# Fitting an antibody to ribosome-binding factor A

Our target is ribosome-binding factor A from Candidatus Stercoripulliclostridium, a member of a family that helps the small ribosomal subunit mature.

Target sequence: MKIERVNSEIRKELMELITLEVKDPRVHDCEMLSIMRAETTGDLKYCKVYVSVMGSPDPAGVISGLNAASGYLRNELFARLKIRAVPELIFVLDDSIEYGLKIDRILKELNKDEKK

Starting antibody Fv: VH: EVQLQESGPSLVKPSQTLSLTCSVTGDSVTSRSWSWIRKFPGNKLEYMGYIAKDGSAEYHPSLKSRISITRDTSKNQYYLQLNSVTTEDTATYYCARHGSGYWGQGTSVTVSS VL: DIVLTQSPATLSVTPGDSVSLSCRASQSVYIFLHWYQQKSHESPRLLIKYAAVRESGIPSRFSGSGSGTDFTLSINSVETEDFGMYFCQQAFTFPATFGGGTKLEIK

Computed backbone of the complex, before any changes:
Amino acid sequence: MKIERVNSEIRKELMELITLEVKDPRVHDCEMLSIMRAETTGDLKYCKVYVSVMGSPDPAGVISGLNAASGYLRNELFARLKIRAVPELIFVLDDSIEYGLKIDRILKELNKDEKK
Amino acid sequence: EVQLQESGPSLVKPSQTLSLTCSVTGDSVTSRSWSWIRKFPGNKLEYMGYIAKDGSAEYHPSLKSRISITRDTSKNQYYLQLNSVTTEDTATYYCARHGSGYWGQGTSVTVSS
Amino acid sequence: DIVLTQSPATLSVTPGDSVSLSCRASQSVYIFLHWYQQKSHESPRLLIKYAAVRESGIPSRFSGSGSGTDFTLSINSVETEDFGMYFCQQAFTFPATFGGGTKLEIK
Repeated sequence: MKIERVNSEIRKELMELITLEVKDPRVHDCEMLSIMRAETTGDLKYCKVYVSVMGSPDPAGVISGLNAASGYLRNELFARLKIRAVPELIFVLDDSIEYGLKIDRILKELNKDEKK
Repeated sequence: EVQLQESGPSLVKPSQTLSLTCSVTGDSVTSRSWSWIRKFPGNKLEYMGYIAKDGSAEYHPSLKSRISITRDTSKNQYYLQLNSVTTEDTATYYCARHGSGYWGQGTSVTVSS
Repeated sequence: DIVLTQSPATLSVTPGDSVSLSCRASQSVYIFLHWYQQKSHESPRLLIKYAAVRESGIPSRFSGSGSGTDFTLSINSVETEDFGMYFCQQAFTFPATFGGGTKLEIK
């Protein structure tokens, strides 16, 4: 299986798992949490998962909570992905240049919801 | 429109408890995180803590032994209690909705014997 | 706690001048830095969020830039209503912290 497909499957399944299975209140005390991309090493040992967090009083705590759950999430991914090995997950904040443009778009969408 | 208003005493004696109320209109105290921030003489701002959507609170480590932030969902209010105050707690106290530009007007509190 | 160092402490300018205010963080706060204006006897007013996103209703002469540790608030063509204090705030790691402020004075 190609790395790009592994990354896509990890990204898809992780978003669902975080929503349903992670109990850390810091992870859910935000306006928006998104997985922006997943970058898996060619040997399938590690996956860097880039996360966008908006409206949190503690974005660093969100990342810490995700990394604390990484072993659990890896085990749940193993059951879902049907691959021989699931990489170790490392959650980081998205800091790409494109992040600033995405932030502006996301915040405009959140402001639409506030206008009711 | 979201509005916040602080209320409480303007003068508190040392060693007593400062109690402040933030009344919120236009939003629910359970829909967001809500903060207390204070501004000391000399323009220093300090983020004191917040109450999260689920009702749990997080406090600045320097205040943790003497601070309490709570809420009353039926009144749509949240509260600050600061125990064992000293003159160093003299400040203007603000309530604010986290992550937004919604702040109260502020209330000036002097701690003096 | 993350320390924010603002410079200069005071700027004296003529209306129409363009200015830049600096905020430097003791460690990376990514883009989780906000800028506030506070005039005498008023509550803080949010100007810029997430380093560069102007809050609704804020005039376009205000802009923000930077990421990581070095941030700038720019005011293009200062108006007399812009007099007051300017604070940066990091909201990356709890507890949030504020800079010491820059006072903008109209000559």

The site includes an acidic stretch at Asp29 to Glu31, a strand and loop running from Val53 to Ala60, and a patch from Leu93 into the helix bearing Tyr99, Ile103 and Leu107.

Binder residues carry H: for heavy or L: for light, and target residues have no prefix. Numbering is sequential along each chain. Every structure and binding outcome you will meet is a computer prediction, with nothing measured.

## Round 1: L:F32Y

We begin with L:F32Y in CDR-L1, and the predicted effect on affinity is beneficial. Phenylalanine rests on Pro59 and Leu93. Tyrosine keeps both contacts and hydrogen-bonds to the backbone of target Val53, which probably explains the gain. We carry this swap forward.

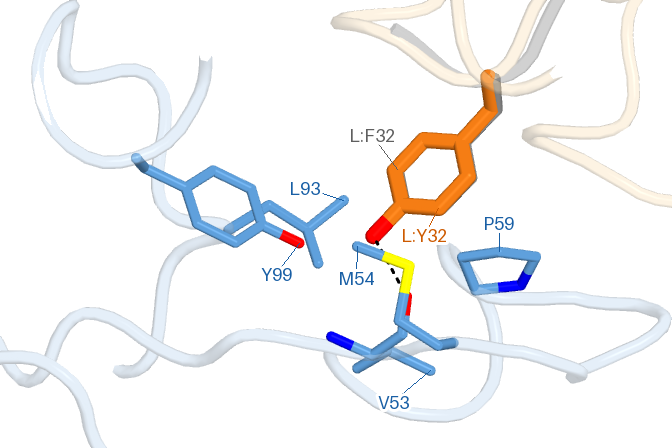
L:F32Y beside target Val53, Pro59 and Leu93, with the old side chain gray, the new one orange and target residues blue. These views use one predicted model apiece and draw its polar contacts as dashes; the text goes by what most predictions agree on, which may be fewer bonds.

## Round 2: H:H98D

With H:H98D in CDR-H3, predicted affinity falls sharply. Histidine lies against Ser56 and Pro57 and hydrogen-bonds to the Ser56 backbone. The variant has no reliable pose, so we can only infer that a short, negative side chain suits this acid-flanked loop poorly.

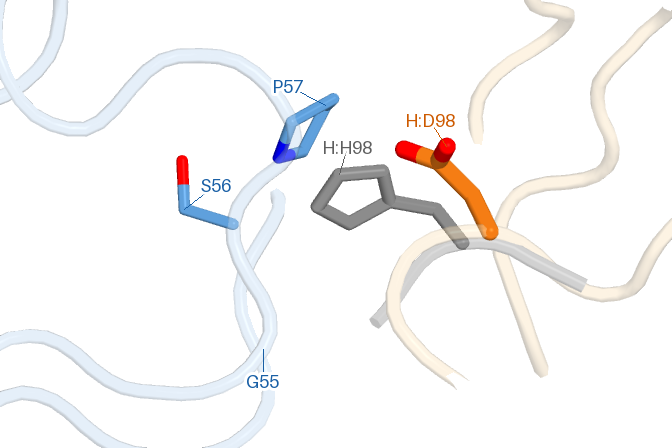
H:H98D, laid onto the earlier pose, near Gly55, Ser56 and Pro57.

## Round 3: L:Y30L, L:Y32Q and L:F94Y

The modelled outcome of L:Y30L, L:Y32Q and L:F94Y together is a large loss of binding. The original rings cover Leu93, Pro59 and Asp58, while the variant cannot be placed with confidence. Removing two CDR-L1 aromatics is a plausible cause, but we cannot apportion blame.

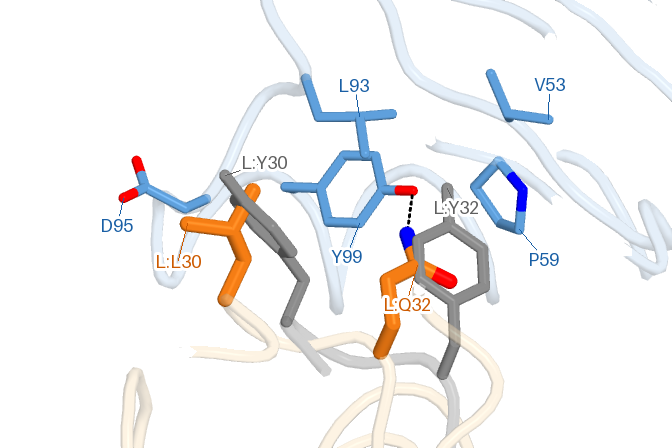
L:Y32Q and L:Y30L with target Val53, Pro59, Leu93 and Asp95.

## Round 4: L:Y50F

In silico, L:Y50F in CDR-L2 should lower affinity considerably. Phenylalanine still reaches Ile103 and Leu107, but the hydrogen bond to the Gly55 backbone and the Met54 contact disappear. Two neighbours also lose Ile103. The hydroxyl seems to help seat this whole region.

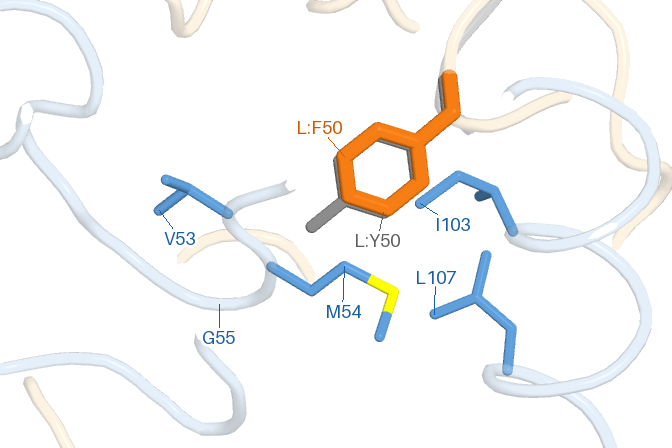
L:Y50F among Met54, Gly55, Ile103 and Leu107.

## Round 5: H:Y50L

Against the best design so far, H:Y50L in CDR-H2 loses on predicted affinity. Both residues touch Pro57, although L:Val53 slips off Ile103 in the variant. A flat ring may cover proline better than a branched chain does, but the contacts leave that unsettled.

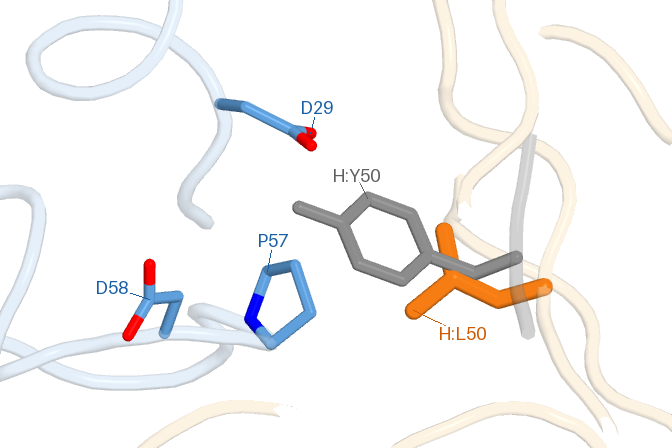
H:Y50L near Asp29, Pro57 and Asp58.

## Round 6: H:R32K, L:I31F and L:T93S

Now take H:R32K, L:I31F and L:T93S, whose combined effect on affinity is predicted to be beneficial. In CDR-H1, lysine stays against Glu31 without arginine's salt bridge. In CDR-L3, serine, like threonine, only grazes Asp58 and Ala60.

In CDR-L1, phenylalanine keeps isoleucine's contacts with Tyr99 and Ile103 and adds Asp95 and Gly100. That broader coverage is an attractive explanation, though no swap is isolated. All three go forward.

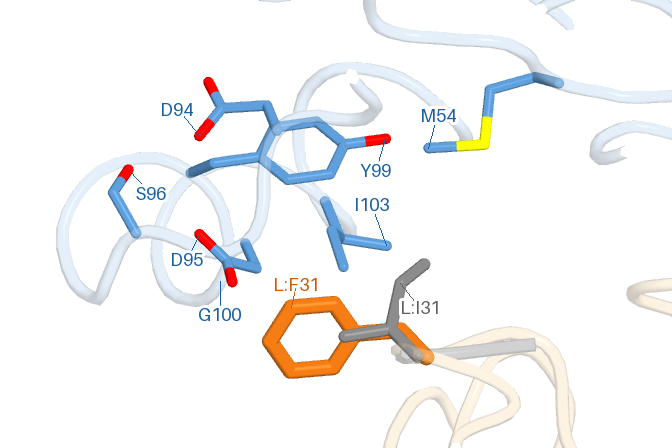
L:I31F beside Asp95, Tyr99, Gly100 and Ile103.

## Round 7: L:F92W

With L:F92W in CDR-L3, computed affinity is maintained. Tryptophan preserves the packing on Ala60 and Leu93 and the main-chain hydrogen bond with Ala60. It adds Pro59, while L:Phe31 loses Gly100. The larger ring apparently fits without net benefit, and phenylalanine stays.

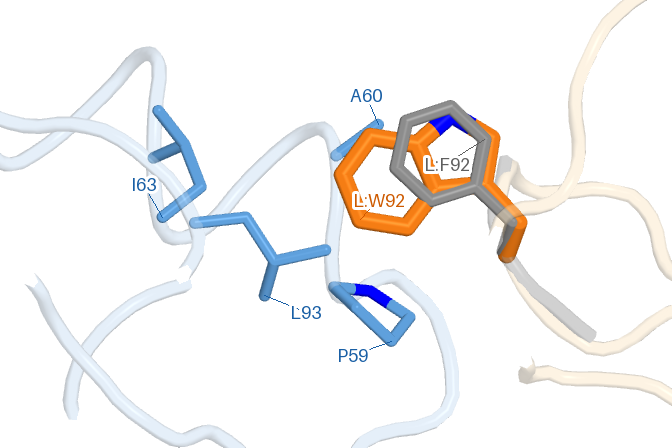
L:F92W with Pro59, Ala60 and Leu93.

## Round 8: L:Y30D

The expected outcome of L:Y30D in CDR-L1 is a loss of binding. Tyrosine spans Leu93 and Asp95, whereas aspartate merely brushes Leu93. Next door, L:Phe31 trades Asp95 and Gly100 for Met54. Lost packing and a negative charge near Asp95 could both contribute.

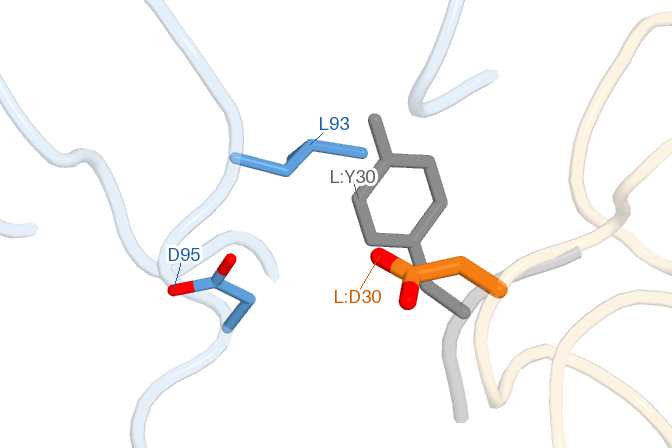
L:Y30D next to Leu93 and Asp95.

## Round 9: H:K53S, L:F31G and L:F94L

In silico, combining H:K53S, L:F31G and L:F94L should lower affinity greatly. In CDR-H2, serine hydrogen-bonds to Asp29, replacing lysine's bond to the Cys30 backbone. In CDR-L3, leucine still touches Asp58 but loses the backbone hydrogen bond. Glycine gives up nearly all of the L:Phe31 packing, making it a likely, though unproven, culprit.

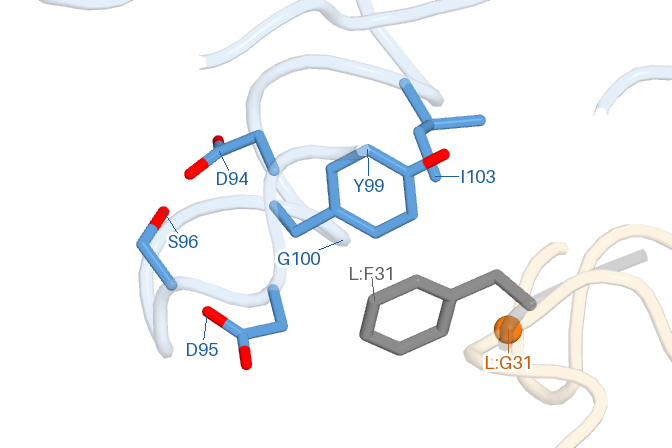
L:F31G opposite Asp95, Tyr99, Gly100 and Ile103.

## Round 10: H:A52K

Against the best design so far, H:A52K in CDR-H2 ties on predicted affinity. Lysine leans on Asp29, which alanine hardly reaches, and H:Tyr50 gains a hydrogen bond there. Meanwhile H:Lys53 exchanges its Cys30 bond for a Glu31 salt bridge. This rearrangement brings no evident advantage, so we keep alanine.

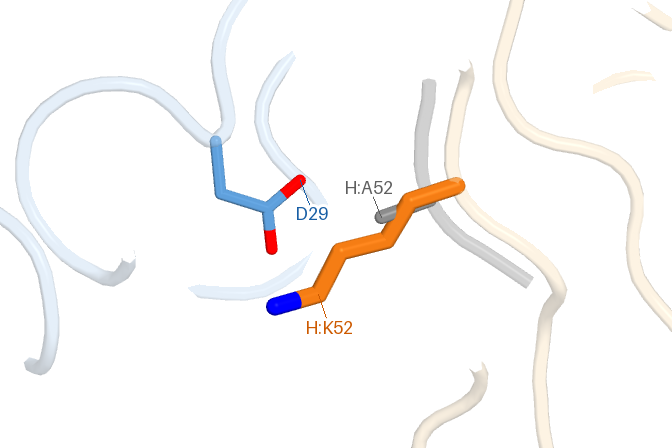
H:A52K beside Asp29.

## Round 11: H:A52W, H:R97M and L:Y30R

For H:A52W, H:R97M and L:Y30R, the predicted effect on affinity is strongly detrimental. Tryptophan spreads over Pro25, Arg26, Asp29 and Pro57, but neighbouring contacts with Cys30 and Glu31 vanish. Methionine gives up the CDR-H3 salt bridge to Glu114, and arginine scarcely meets Leu93 and Asp95. Any of these might contribute, and new contacts at one position clearly need not improve the whole.

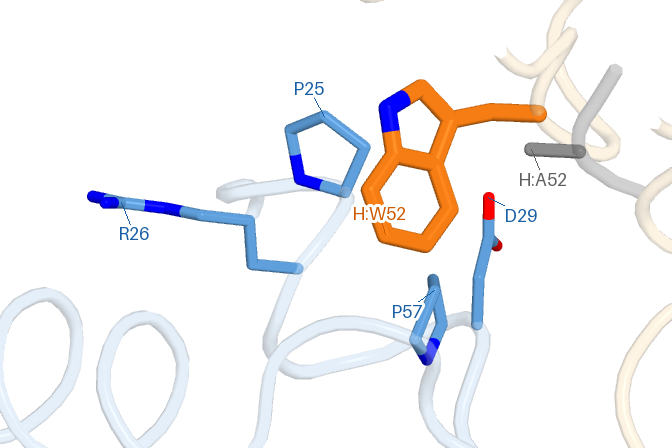
H:A52W with Pro25, Arg26, Asp29 and Pro57.

## Round 12: H:R97K, L:Y32F and L:Y50W

With H:R97K, L:Y32F and L:Y50W, modelled affinity drops steeply. Lysine fails to hold Glu114. Phenylalanine keeps its packing but cannot bond to target Val53, undoing round 1. Tryptophan retains Met54 while losing Gly55, Ile103 and Leu107. The two missing backbone bonds may matter, although this combination cannot separate the causes.

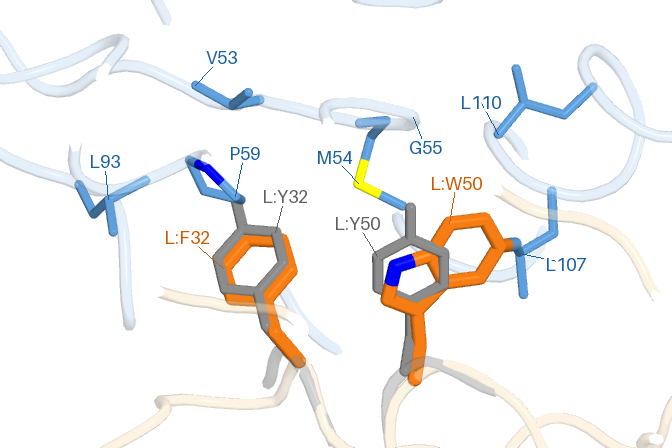
L:Y50W and L:Y32F with target Val53, Met54, Gly55, Pro59 and Leu107.

## Round 13: L:Y32R

The predicted outcome of L:Y32R is a major loss of binding, and no dependable pose emerges. Arginine can donate hydrogen bonds, but it is charged and flexible. It presumably cannot reproduce the way tyrosine lies on Pro59 and Leu93 while reaching the backbone of target Val53.

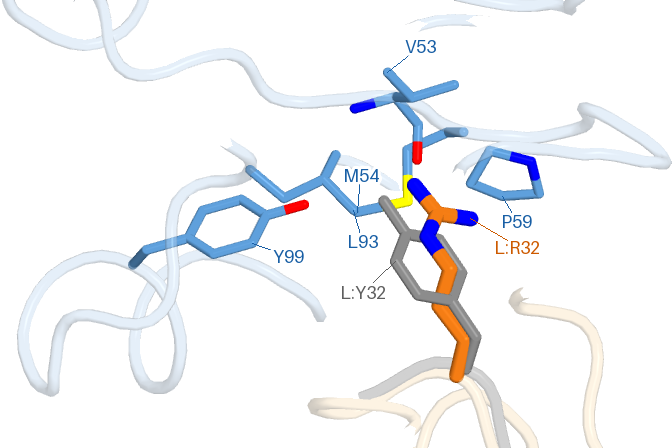
L:Y32R, laid onto the earlier pose, near target Val53, Pro59 and Leu93.

## Round 14: H:E58K

In silico, H:E58K in CDR-H2 should raise affinity. Glutamate has no lasting contact with the target. Lysine forms a salt bridge with target Asp58, and H:Tyr50 gains a hydrogen bond to Asp29. Reversing the charge probably helps by complementing this acidic surface. This becomes the best design so far.

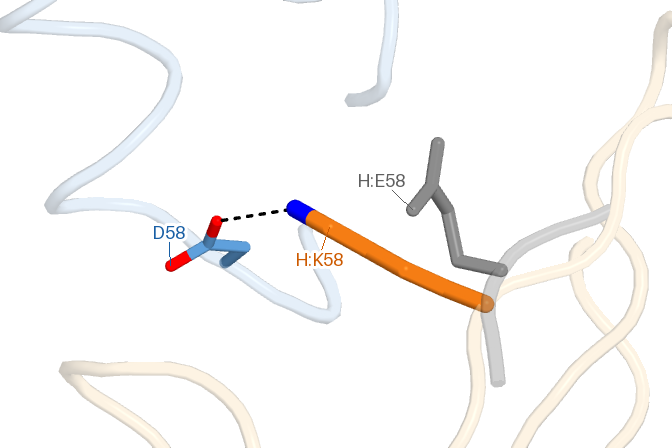
H:E58K facing target Asp58.

## Round 15: L:V53L

Against the best design so far, L:V53L in CDR-L2 loses on computed affinity. Valine touches Ile103, Asp104 and Leu107, and leucine loses Asp104. L:Phe31 and L:Tyr50 shed contacts too, suggesting that the longer side chain disturbs the fit along the helix.

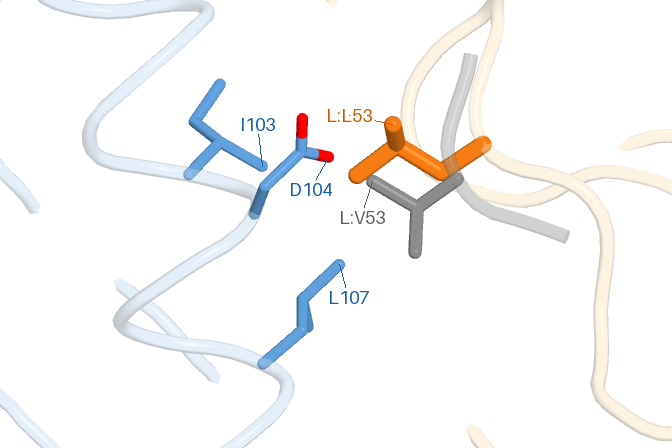
L:V53L against Ile103, Asp104 and Leu107.

## Round 16: H:K53Q

For H:K53Q, no real effect on affinity is expected. Lysine now has both the Cys30 hydrogen bond and the Glu31 salt bridge, while glutamine holds neither. The contacts do not explain the tie, though exposed polar pairs can be worth little when water competes. Lysine stays.

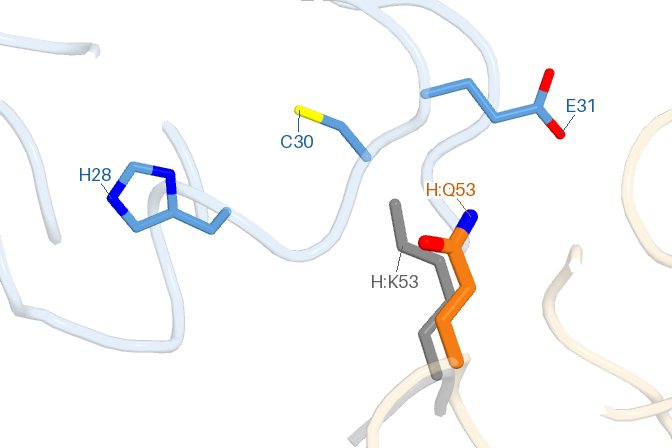
H:K53Q near His28, Cys30 and Glu31.

## Round 17: H:R97K

With H:R97K alone, predicted affinity is essentially unchanged. In the best design so far, arginine no longer pairs with Glu114 and sits near the like-charged Lys116. Lysine makes no persistent contact, so there seems little to lose or gain. We retain arginine.

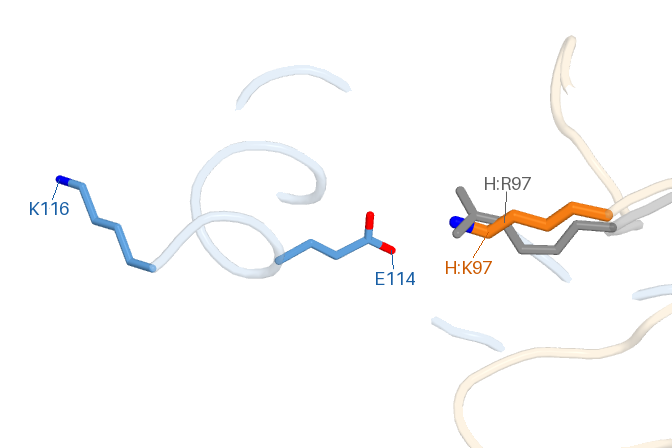
H:R97K near Glu114 and Lys116.

## Round 18: L:Y50W

The modelled outcome of L:Y50W alone is a large loss of binding. Tryptophan touches Ile103 and Leu107 but loses Met54 and the Gly55 hydrogen bond, just as phenylalanine does. Several neighbours lose packing, although L:Tyr32 gains a bond to Tyr99. Tyrosine's size and hydroxyl appear to work together here.

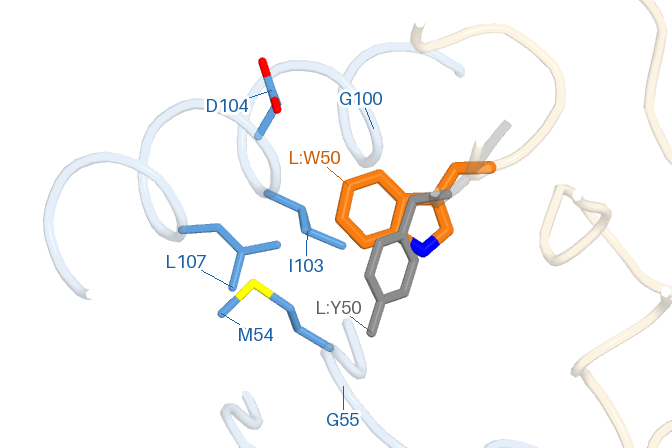
L:Y50W among Met54, Gly55, Ile103 and Leu107.

## The resulting design

The best design overall comes from round 14 and carries H:R32K, H:E58K, L:I31F, L:F32Y and L:T93S. It is predicted to bind far better than the start, with a confidently modelled interface.

Final sequence: VH: EVQLQESGPSLVKPSQTLSLTCSVTGDSVTSKSWSWIRKFPGNKLEYMGYIAKDGSAKYHPSLKSRISITRDTSKNQYYLQLNSVTTEDTATYYCARHGSGYWGQGTSVTVSS VL: DIVLTQSPATLSVTPGDSVSLSCRASQSVYFYLHWYQQKSHESPRLLIKYAAVRESGIPSRFSGSGSGTDFTLSINSVETEDFGMYFCQQAFSFPATFGGGTKLEIK

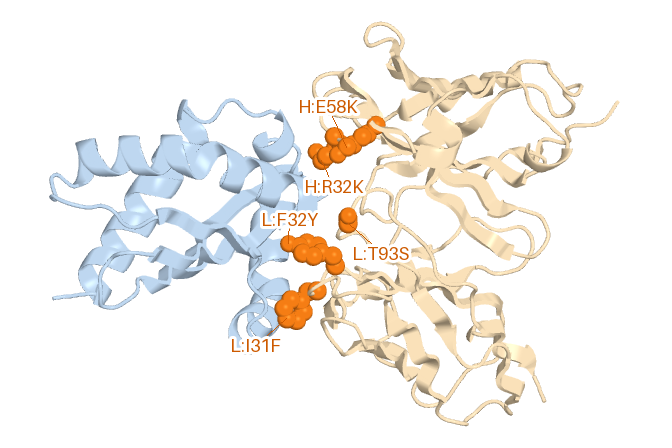
The whole final complex, with the target pale blue, the binder pale orange and the side chains changed from the start as orange spheres.

## What this target wants

Above all, the predictions favor tyrosines at L:32 and L:50, which cover hydrophobic residues while hydrogen-bonding to the backbone at target Val53 and Gly55. Around them, they favor L:Tyr30 over Leu93 and a compact L:Val53 against the helix. L:Phe31 fits well there too, though its support comes only from combined swaps. At L:92, either phenylalanine or tryptophan serves.

On the heavy chain, they favor H:His98 and H:Tyr50 around Pro57, with H:Lys58 opposite target Asp58. Positive charge does not pay everywhere: adding it at H:52 or removing it at H:53 changes little, and H:97 accepts arginine or lysine.

The predictions argue against aspartate at H:98 or L:30, leucine at H:50 or L:53, and arginine at L:32. They also warn against replacing L:Tyr50, even with another aromatic.